Reshaping a Nanobody Interface with HpxZ

The target is HpxZ, an oxalurate catabolism protein from Pseudomonadota: MTGQDINIPSVVAEVRAAFEAYEAALLANRLAALDRAFWDAEATVRYGVAENLYGADTIARYRRQCEPVPASRRLLNTVITTYGADAATVSTQFRNGDSQQLGRQMQTWIRFEDGWKVVAAHVSVDLATLE

The starting binder is a 123-residue nanobody: DVQLVESGGGLVQPGGSLRLSCAASGFTFSDALLGWFRQAPGKEREFIGAISPGENQKFYAISEKGRFTISRDNSKNTLYLQMNSLRPEDTAVYYCAKLKIGVFDFGKAPEYWGQGTLVTVSS

A model of the two together, with the target as the first chain:
């Protein structure tokens, strides 16, 4: 893969728009929009802080059980990298208000005919020193 | 109606062991994130540890240094806390709790509490 195919500006802009729409849906707790952001497949994976979710149906059930993210959620140090026209990673840190707890999420995005979808996601927080 | 009922508390000598139980009803136990807390006299309620629904992933407050073990038996709808090498400073009322899903600060995650069981560690 050549540097010409990495971070093509128009592809980065598309992924950023998709990621920002996902984050807006997360803050507004728009469950149907969150479902549509994820690849509708058995192979879709989301590893969370306290759960391991295999398949889009499982992820959708989790969303209905899950507390909404707090309105104070803020993103930090977001990195988008695109590989060709159809694949990307988005990595970001997040904080909730004044919490000292730092969250991290990483997502793999793939372009399908109906738009960009998350095919794999990981969320972690620093729990090594729960105080 | 969600109910959480702790049992197994009592008087124990320093260095001893005790196993607490929490009988749960009113929700799908196997889907629940569950935790143990304690409150010593004159102190705030503090987090001890939590256990995830699917993988039995366990999270402990750093202060426990491996003396306490959380477990669950989904067939009996029961959460357990095994406490070893007990010290007088472990004297507290111990509570089980059902935790909100998706809340990462476990100290702020409880949505339902048990009534508590007293553990007294004294010679």
């Amino acid at each position: 893969m050549t540097g010409q195919d990495i971070n093509i500006p128009s592809v980065v802009a598309e992924v950023r728009a998709a990621f920002e729409a996902y984050e807006a849906a997360l803050l507004a707790n728009r469950l149907a929009a969150l479902d549509r952001a994820f690849w509708d497949a058995e192979a879709t994976v989301r590893y969370g802080v306290a759960e391991n979710l295999y398949g889009a149906d499982t992820i959708a059930r989790y969303r209905r059980q899950c507390e909404p993210v707090p309105a104070s959620r803020r993103l930090l140090n977001t990195v988008i990298t695109t590989y060709g026209a159809d694949a990307a990673t988005v990595s970001t840190q997040f904080r909730n208000g004044d919490s000292q707890q730092l969250g991290r999420q990483m997502q793999t995005w793939i372009r399908f005919e109906d738009g960009w979808k998350v095919v794999a996601a990981h969320v972690s927080v620093d729990l090594a020193t729960l105080e | 109606d969600v109910q959480l009922v702790e049992s197994g508390g009592g008087l124990v000598q320093p260095g001893g062991s005790l196993r607490l139980s929490c009988a749960a009803s009113g929700f799908t136990f196997s889907d629940a994130l569950l935790g143990w807390f304690r409150q010593a006299p004159g102190k705030e309620r503090e987090f001890i540890g939590a256990i995830s629904p699917g993988e039995n992933q366990k999270f402990y407050a750093i202060s426990e240094k491996g003396r306490f073990t959380i477990s669950r038996d989904n067939s009996k709808n029961t959460l357990y806390l095994q406490m070893n090498s007990l010290r007088p400073e472990d004297t507290a009322v111990y509570y089980c709790a059902k935790l909100k899903i998706g809340v990462f600060d476990f100290g702020k995650a409880p949505e339902y509490w048990g009534q508590g069981t007293l553990v007294t560690v004294s010679s």

Residues are numbered sequentially along each chain, not by an antibody scheme. Most of the starting contact comes from the binder's CDR3 loop. Its Ile101 rests against target Tyr62, Gln65 and Cys66 at the end of a helix, while its Lys100 and Val103 meet target Glu67. Binder Phe104 occupies a hydrophobic patch formed by target Val49, Phe94, Val123 and Val125. Binder Leu33 and Phe59 cover target Ala50 in a loop, and binder Phe47 and Phe106 lean on target Leu130.

All structures and binding changes here are computed, not measured. Each step modifies the best design so far, called the reference.

The first step changes binder Leu33 to Met and Gly102 to Trp, and predicted binding is far weaker than that of the reference. Leu33 covered target Ala50, and Gly102 lay just within reach of target Tyr62 and Cys66. The variant cannot be placed reliably on the target. Tryptophan may crowd a space suited to glycine, but either substitution could be responsible, and both are dropped.

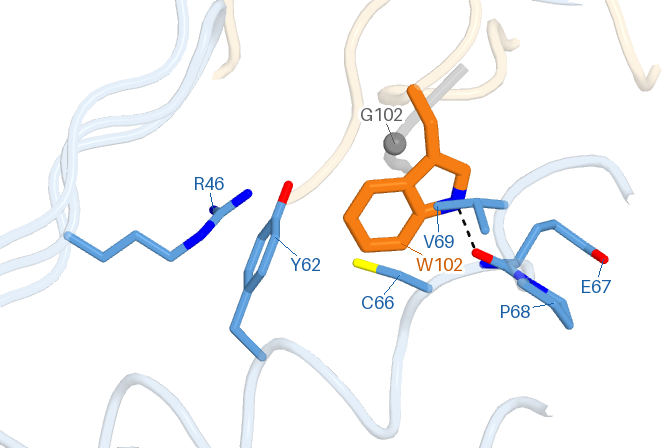
Binder Gly102 to Trp near target Tyr62 and Cys66, with the old residue gray, the new orange and the target blue. Here and below, any dashes link polar atoms that lie close in one sampled model; the discussion ignores those that don't recur across predictions.

For the binder Ile101 to Leu variant, predicted affinity improves. Leucine keeps the contacts with target Tyr62, Gln65 and Cys66 and the main-chain hydrogen bond with Glu67, while binder Phe47 loses target Leu130. These contacts do not explain the gain, although branching farther from the backbone may fit more comfortably. The variant becomes the reference.

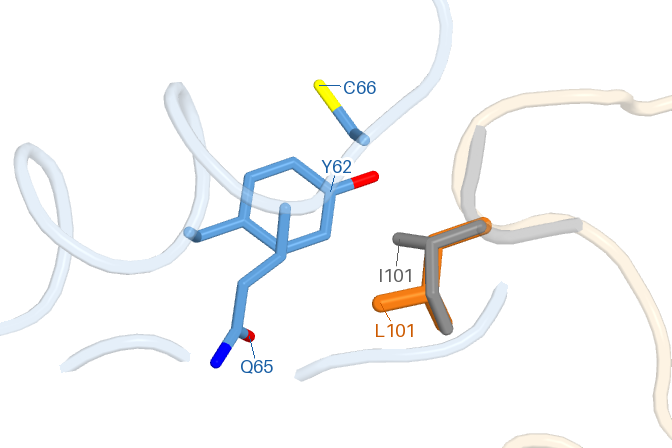
Binder Ile101 to Leu beside target Tyr62, Gln65 and Cys66.

Changing binder Ser52 to Met and Lys108 to Ser sends predicted binding sharply downward. Ser52 only grazed target Ala50, Lys108 had no lasting contact, and the variant has no dependable bound structure. Methionine might be too large here, but the contacts leave the cause open. The reference stands.

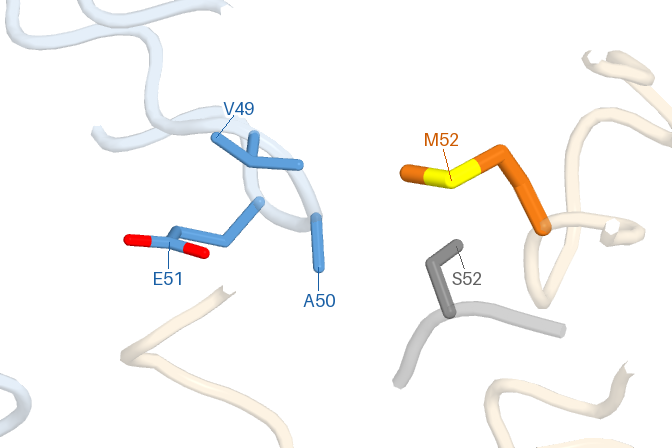
Binder Ser52 to Met near target Val49, Ala50 and Glu51.

If binder Leu101 is changed to Gly and Phe106 to Leu, the nanobody is expected to bind far worse. No trustworthy complex emerges. Glycine removes the side chain that met target Tyr62, Gln65 and Cys66, and leucine replaces the ring that lay on target Leu130. Lost hydrophobic contact is a plausible cause, and neither change is kept.

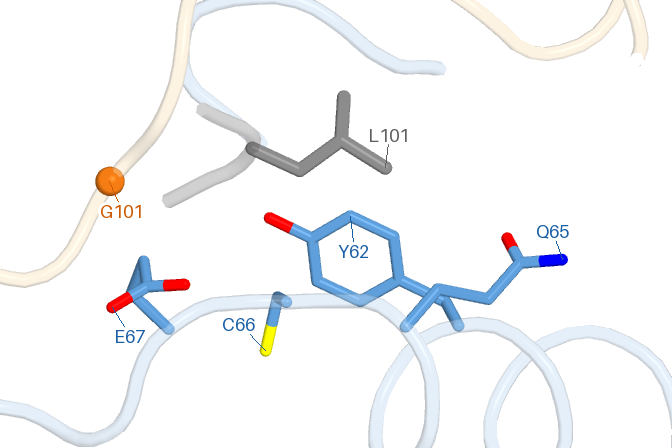
Binder Leu101 to Gly, laid onto the earlier design's pose, beside target Tyr62, Gln65, Cys66 and Glu67.

The next step evaluates binder Glu55 to Trp with Phe59 to Trp, which hurts predicted binding. Glu55 formed a hydrogen bond to target Asn52, whereas Trp55 finds no steady partner. Trp59 retains target Ala50 and trades Val49 for Leu127. The larger rings apparently do not repay what is lost, so the pair is dropped.

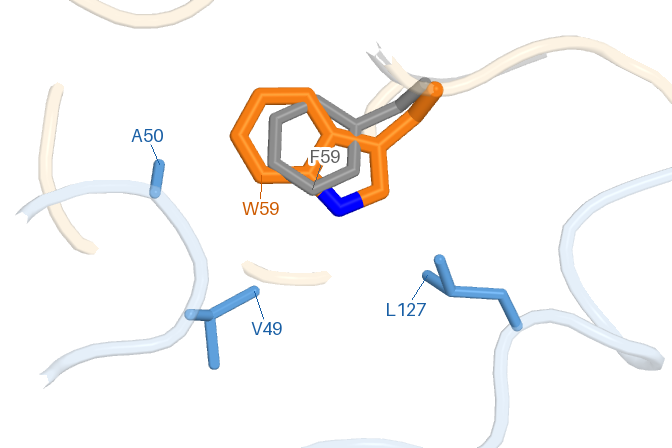
Binder Phe59 to Trp near target Val49, Ala50 and Leu127.

With binder Asp31 changed to His and Phe106 to Tyr, modelled binding is weaker than that of the reference. Position 31 brushes target Gln65 in both designs. Tyr106, however, gives up the contact with target Leu130 and only skims Val49 and Ala50. Its hydroxyl may suit a nonpolar neighbor poorly, though the histidine could also contribute. The reference is unchanged.

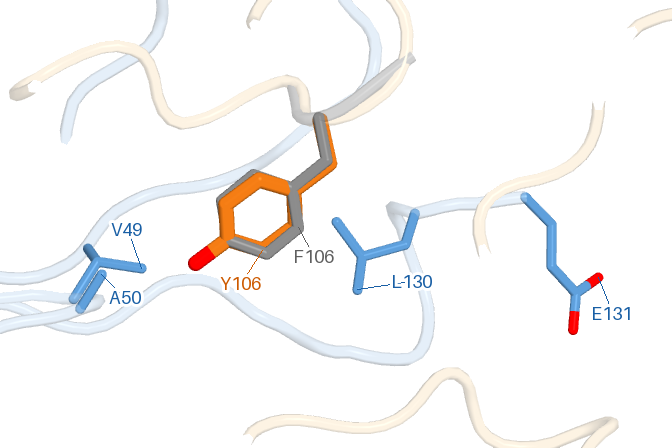
Binder Phe106 to Tyr with target Val49, Ala50, Leu130 and Glu131.

For the variant with binder Gly54 to Asp and Gln57 to Leu, computed affinity improves. Asp54 forms a hydrogen bond to target Asn52, where glycine offered no stable contact. Leu57 settles against target Ala50, Glu51 and Asn52, which glutamine hardly reached, and binder Phe59 picks up target Leu127. A polar bond beside a snug nonpolar side chain seems to suit this stretch, and both substitutions enter the reference.

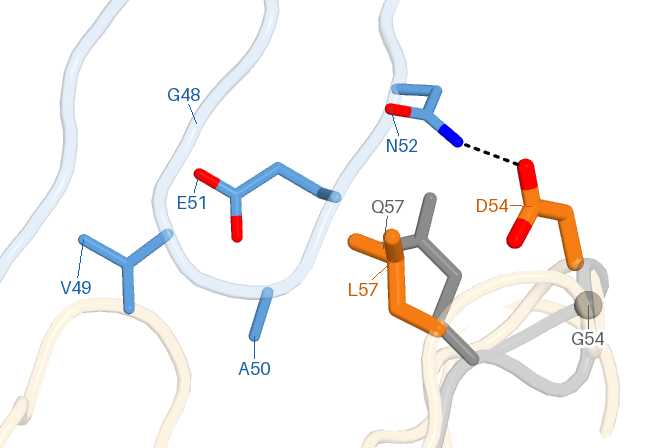
Binder Gln57 to Leu and Gly54 to Asp along target Gly48 through Asn52.

Changing binder Leu57 to Gly moves predicted binding downward. The contacts of position 57 with target Ala50, Glu51 and Asn52 disappear, as does that of binder Phe59 with target Leu127. Because it comes alone, this substitution indicates that the leucine itself contributes, and Leu57 stays.

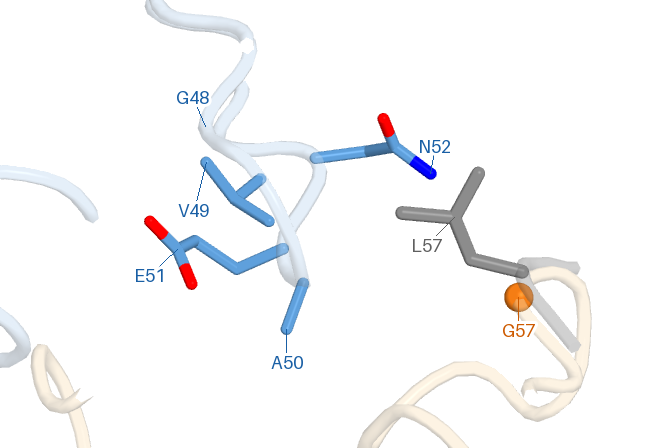
Binder Leu57 to Gly beside target Ala50, Glu51 and Asn52.

If binder Asp54 is changed to Ala and Leu57 to Met, the nanobody is predicted to bind worse. Alanine cannot make the side-chain hydrogen bond to target Asn52, and methionine retains only target Ala50 and Glu51. Binder Phe59 also loses target Leu127. The withdrawal of both substituted residues from Asn52 may explain the decline, and the reference stands.

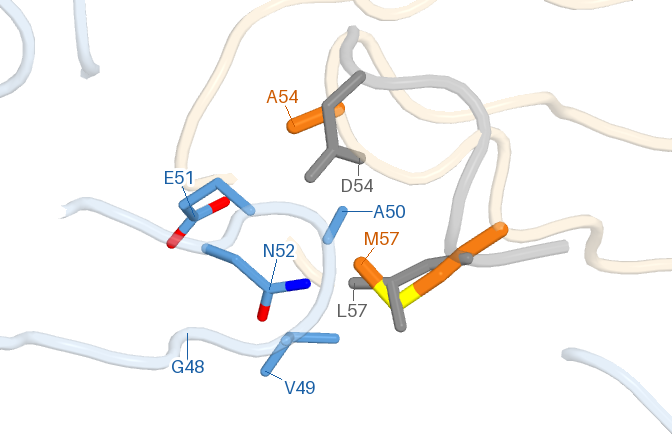
Binder Leu57 to Met and Asp54 to Ala along target Gly48 through Asn52.

Binder Leu57 to Arg is evaluated together with Leu101 to Ile, and the pair greatly hurts predicted binding. Arginine exchanges the close fit of leucine for hydrogen bonding to the backbone of target Gly48 and Val49. Binder Asp54 loses its bond to target Asn52, and binder Asp31 its salt bridge with target Arg61. Ile101 keeps the same partners but was already the less favored residue, so both changes may share the cost. Neither is retained.

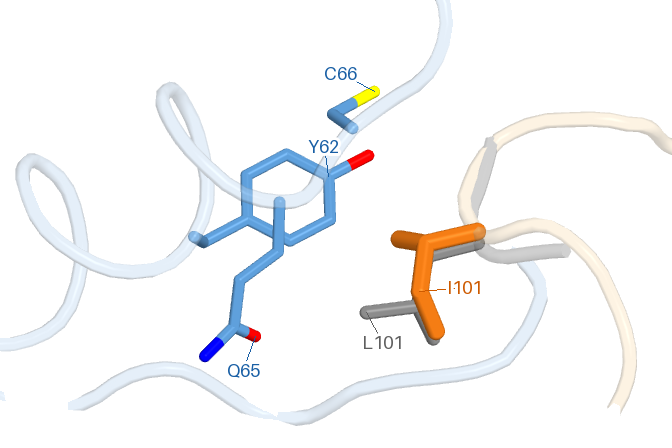
Binder Leu101 to Ile beside target Tyr62, Gln65 and Cys66.

With binder Asp105 changed to Ser and Gly107 to Ser, predicted binding is stronger than that of the reference. Asp105 scarcely reached target Gln101, and Gly107 had no consistent partner. Both serines now form hydrogen bonds with the backbone of target Glu131, the last residue of the chain. Binder Phe47 and Ile62 also engage Glu131, and binder Phe59 shifts from target Leu127 to Leu130. Removing a negative charge may help this acidic end approach. Both serines are carried forward.

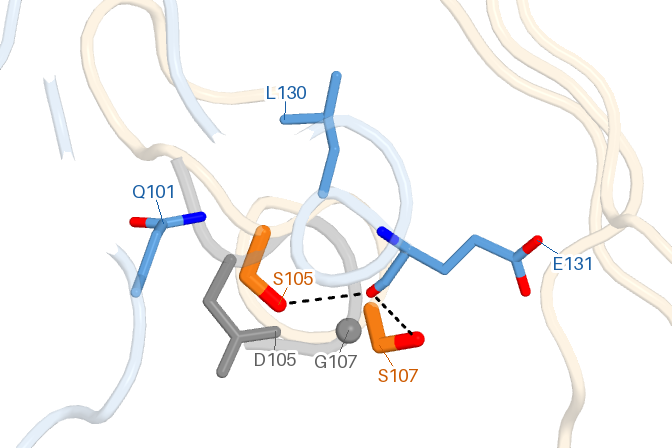
Binder Asp105 to Ser and Gly107 to Ser with target Gln101, Leu130 and Glu131.

Changing binder Phe59 to Asn sends computed binding steeply downward. The ring spanned target Ala50 and Leu130, and without it the binder's placement is uncertain. A short polar amide probably cannot bridge these nonpolar residues, so Phe59 stays.

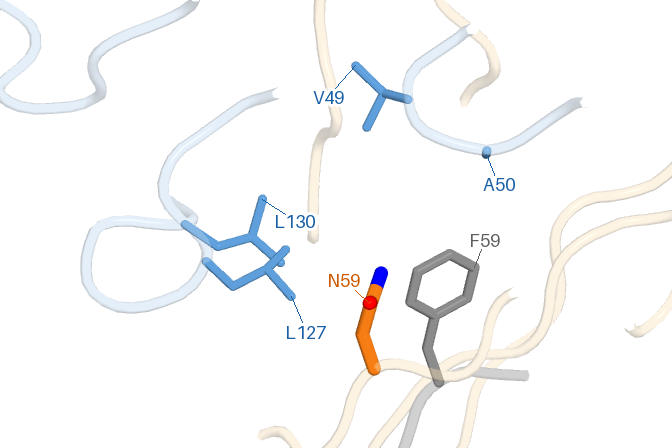
Binder Phe59 to Asn near target Val49, Ala50, Leu127 and Leu130.

If binder Asn56 is changed to Asp and Leu57 to Met, binding is expected to be far worse. Asn56 lightly touched target Asn52, next to the surface covered by Leu57, and the variant yields no reliable complex. The added charge might repel target Glu51. Methionine has now appeared in two unfavorable pairs, but neither isolates its effect. The reference is kept.

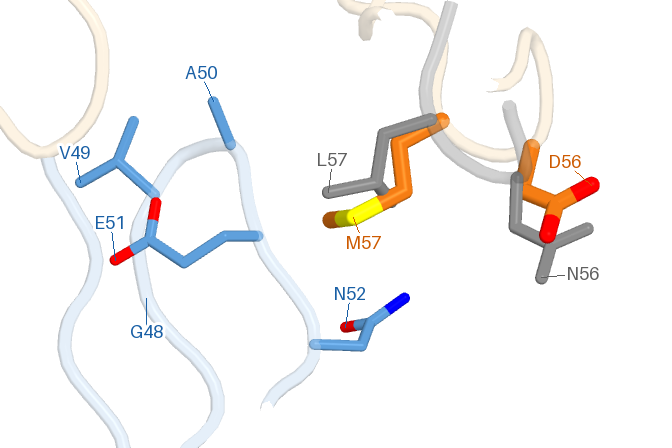
Binder Leu57 to Met and Asn56 to Asp along target Gly48 through Asn52.

Evaluated alone, binder Phe106 to Val severely hurts predicted binding. Phenylalanine lay against target Leu130 and Glu131 and shared a main-chain hydrogen bond with Leu130. With valine, no bound arrangement is convincing, perhaps because the short, branched side chain cannot cover the same surface. Phe106 is retained.

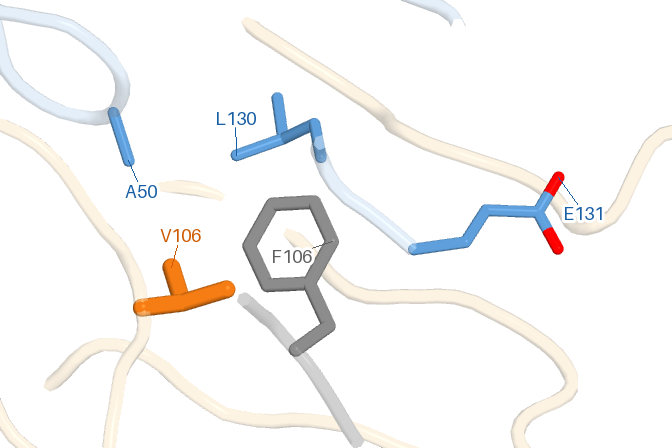
Binder Phe106 to Val, laid onto the earlier design's pose, with target Ala50, Leu130 and Glu131.

With binder Ser107 returned to Gly, modelled binding is far weaker than that of the reference. Position 107 releases target Glu131, as do binder Phe47 and Ile62, and binder Phe59 loses target Leu130. New contacts, including a salt bridge from binder Lys100 to target Glu67, do not compensate. Ser105 is therefore insufficient alone. Ser107 stays, and may work by steadying a backbone that glycine leaves flexible.

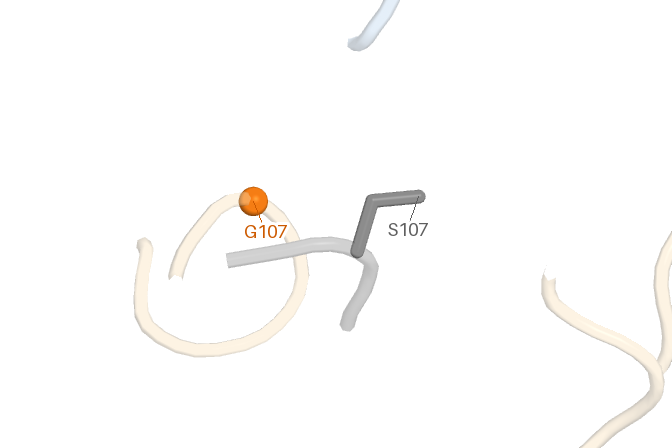
Binder Ser107 to Gly, with the old binder laid onto the new pose.

The best design overall carries Gly54 to Asp, Gln57 to Leu, Ile101 to Leu, Asp105 to Ser and Gly107 to Ser. It is predicted to bind far better than the starting nanobody, and its interface is modelled with confidence.

Its sequence is: DVQLVESGGGLVQPGGSLRLSCAASGFTFSDALLGWFRQAPGKEREFIGAISPDENLKFYAISEKGRFTISRDNSKNTLYLQMNSLRPEDTAVYYCAKLKLGVFSFSKAPEYWGQGTLVTVSS

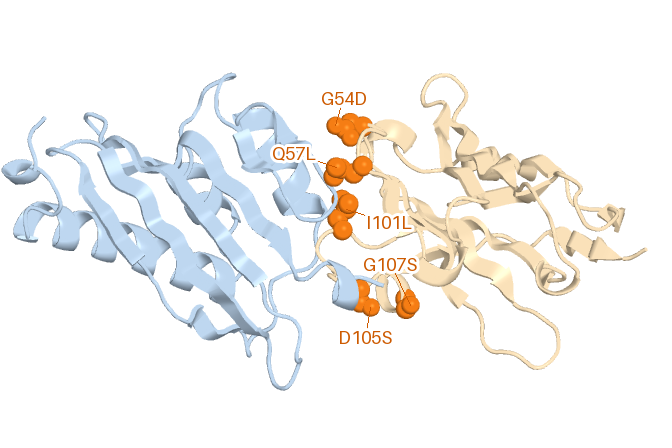
The final complex, with the target pale blue, the binder pale orange and the side chains that differ from the start as orange spheres.

Against HpxZ, the predictions favor fitted hydrophobic side chains bordered by hydrogen bonds. Target Tyr62, Gln65 and Cys66 prefer leucine to isoleucine at binder position 101. Target Ala50 through Asn52 favor leucine at binder position 57, accompanied by a hydrogen-bonding aspartate at 54. Target Leu130 and Glu131 favor phenylalanines at binder positions 59 and 106 and small polar serines at 105 and 107, with the evidence clearer for 107. Binder Phe104 still covers target Val49, Phe94 and Val125, although no alternative is tested.

The predictions argue most directly against glycine at binder position 57 or 107 and against small replacements for the rings at 59 and 106. Paired substitutions also suggest avoiding extra bulk at binder positions 52, 55, 59 and 102, tyrosine at 106, and new charges at 56 or 57.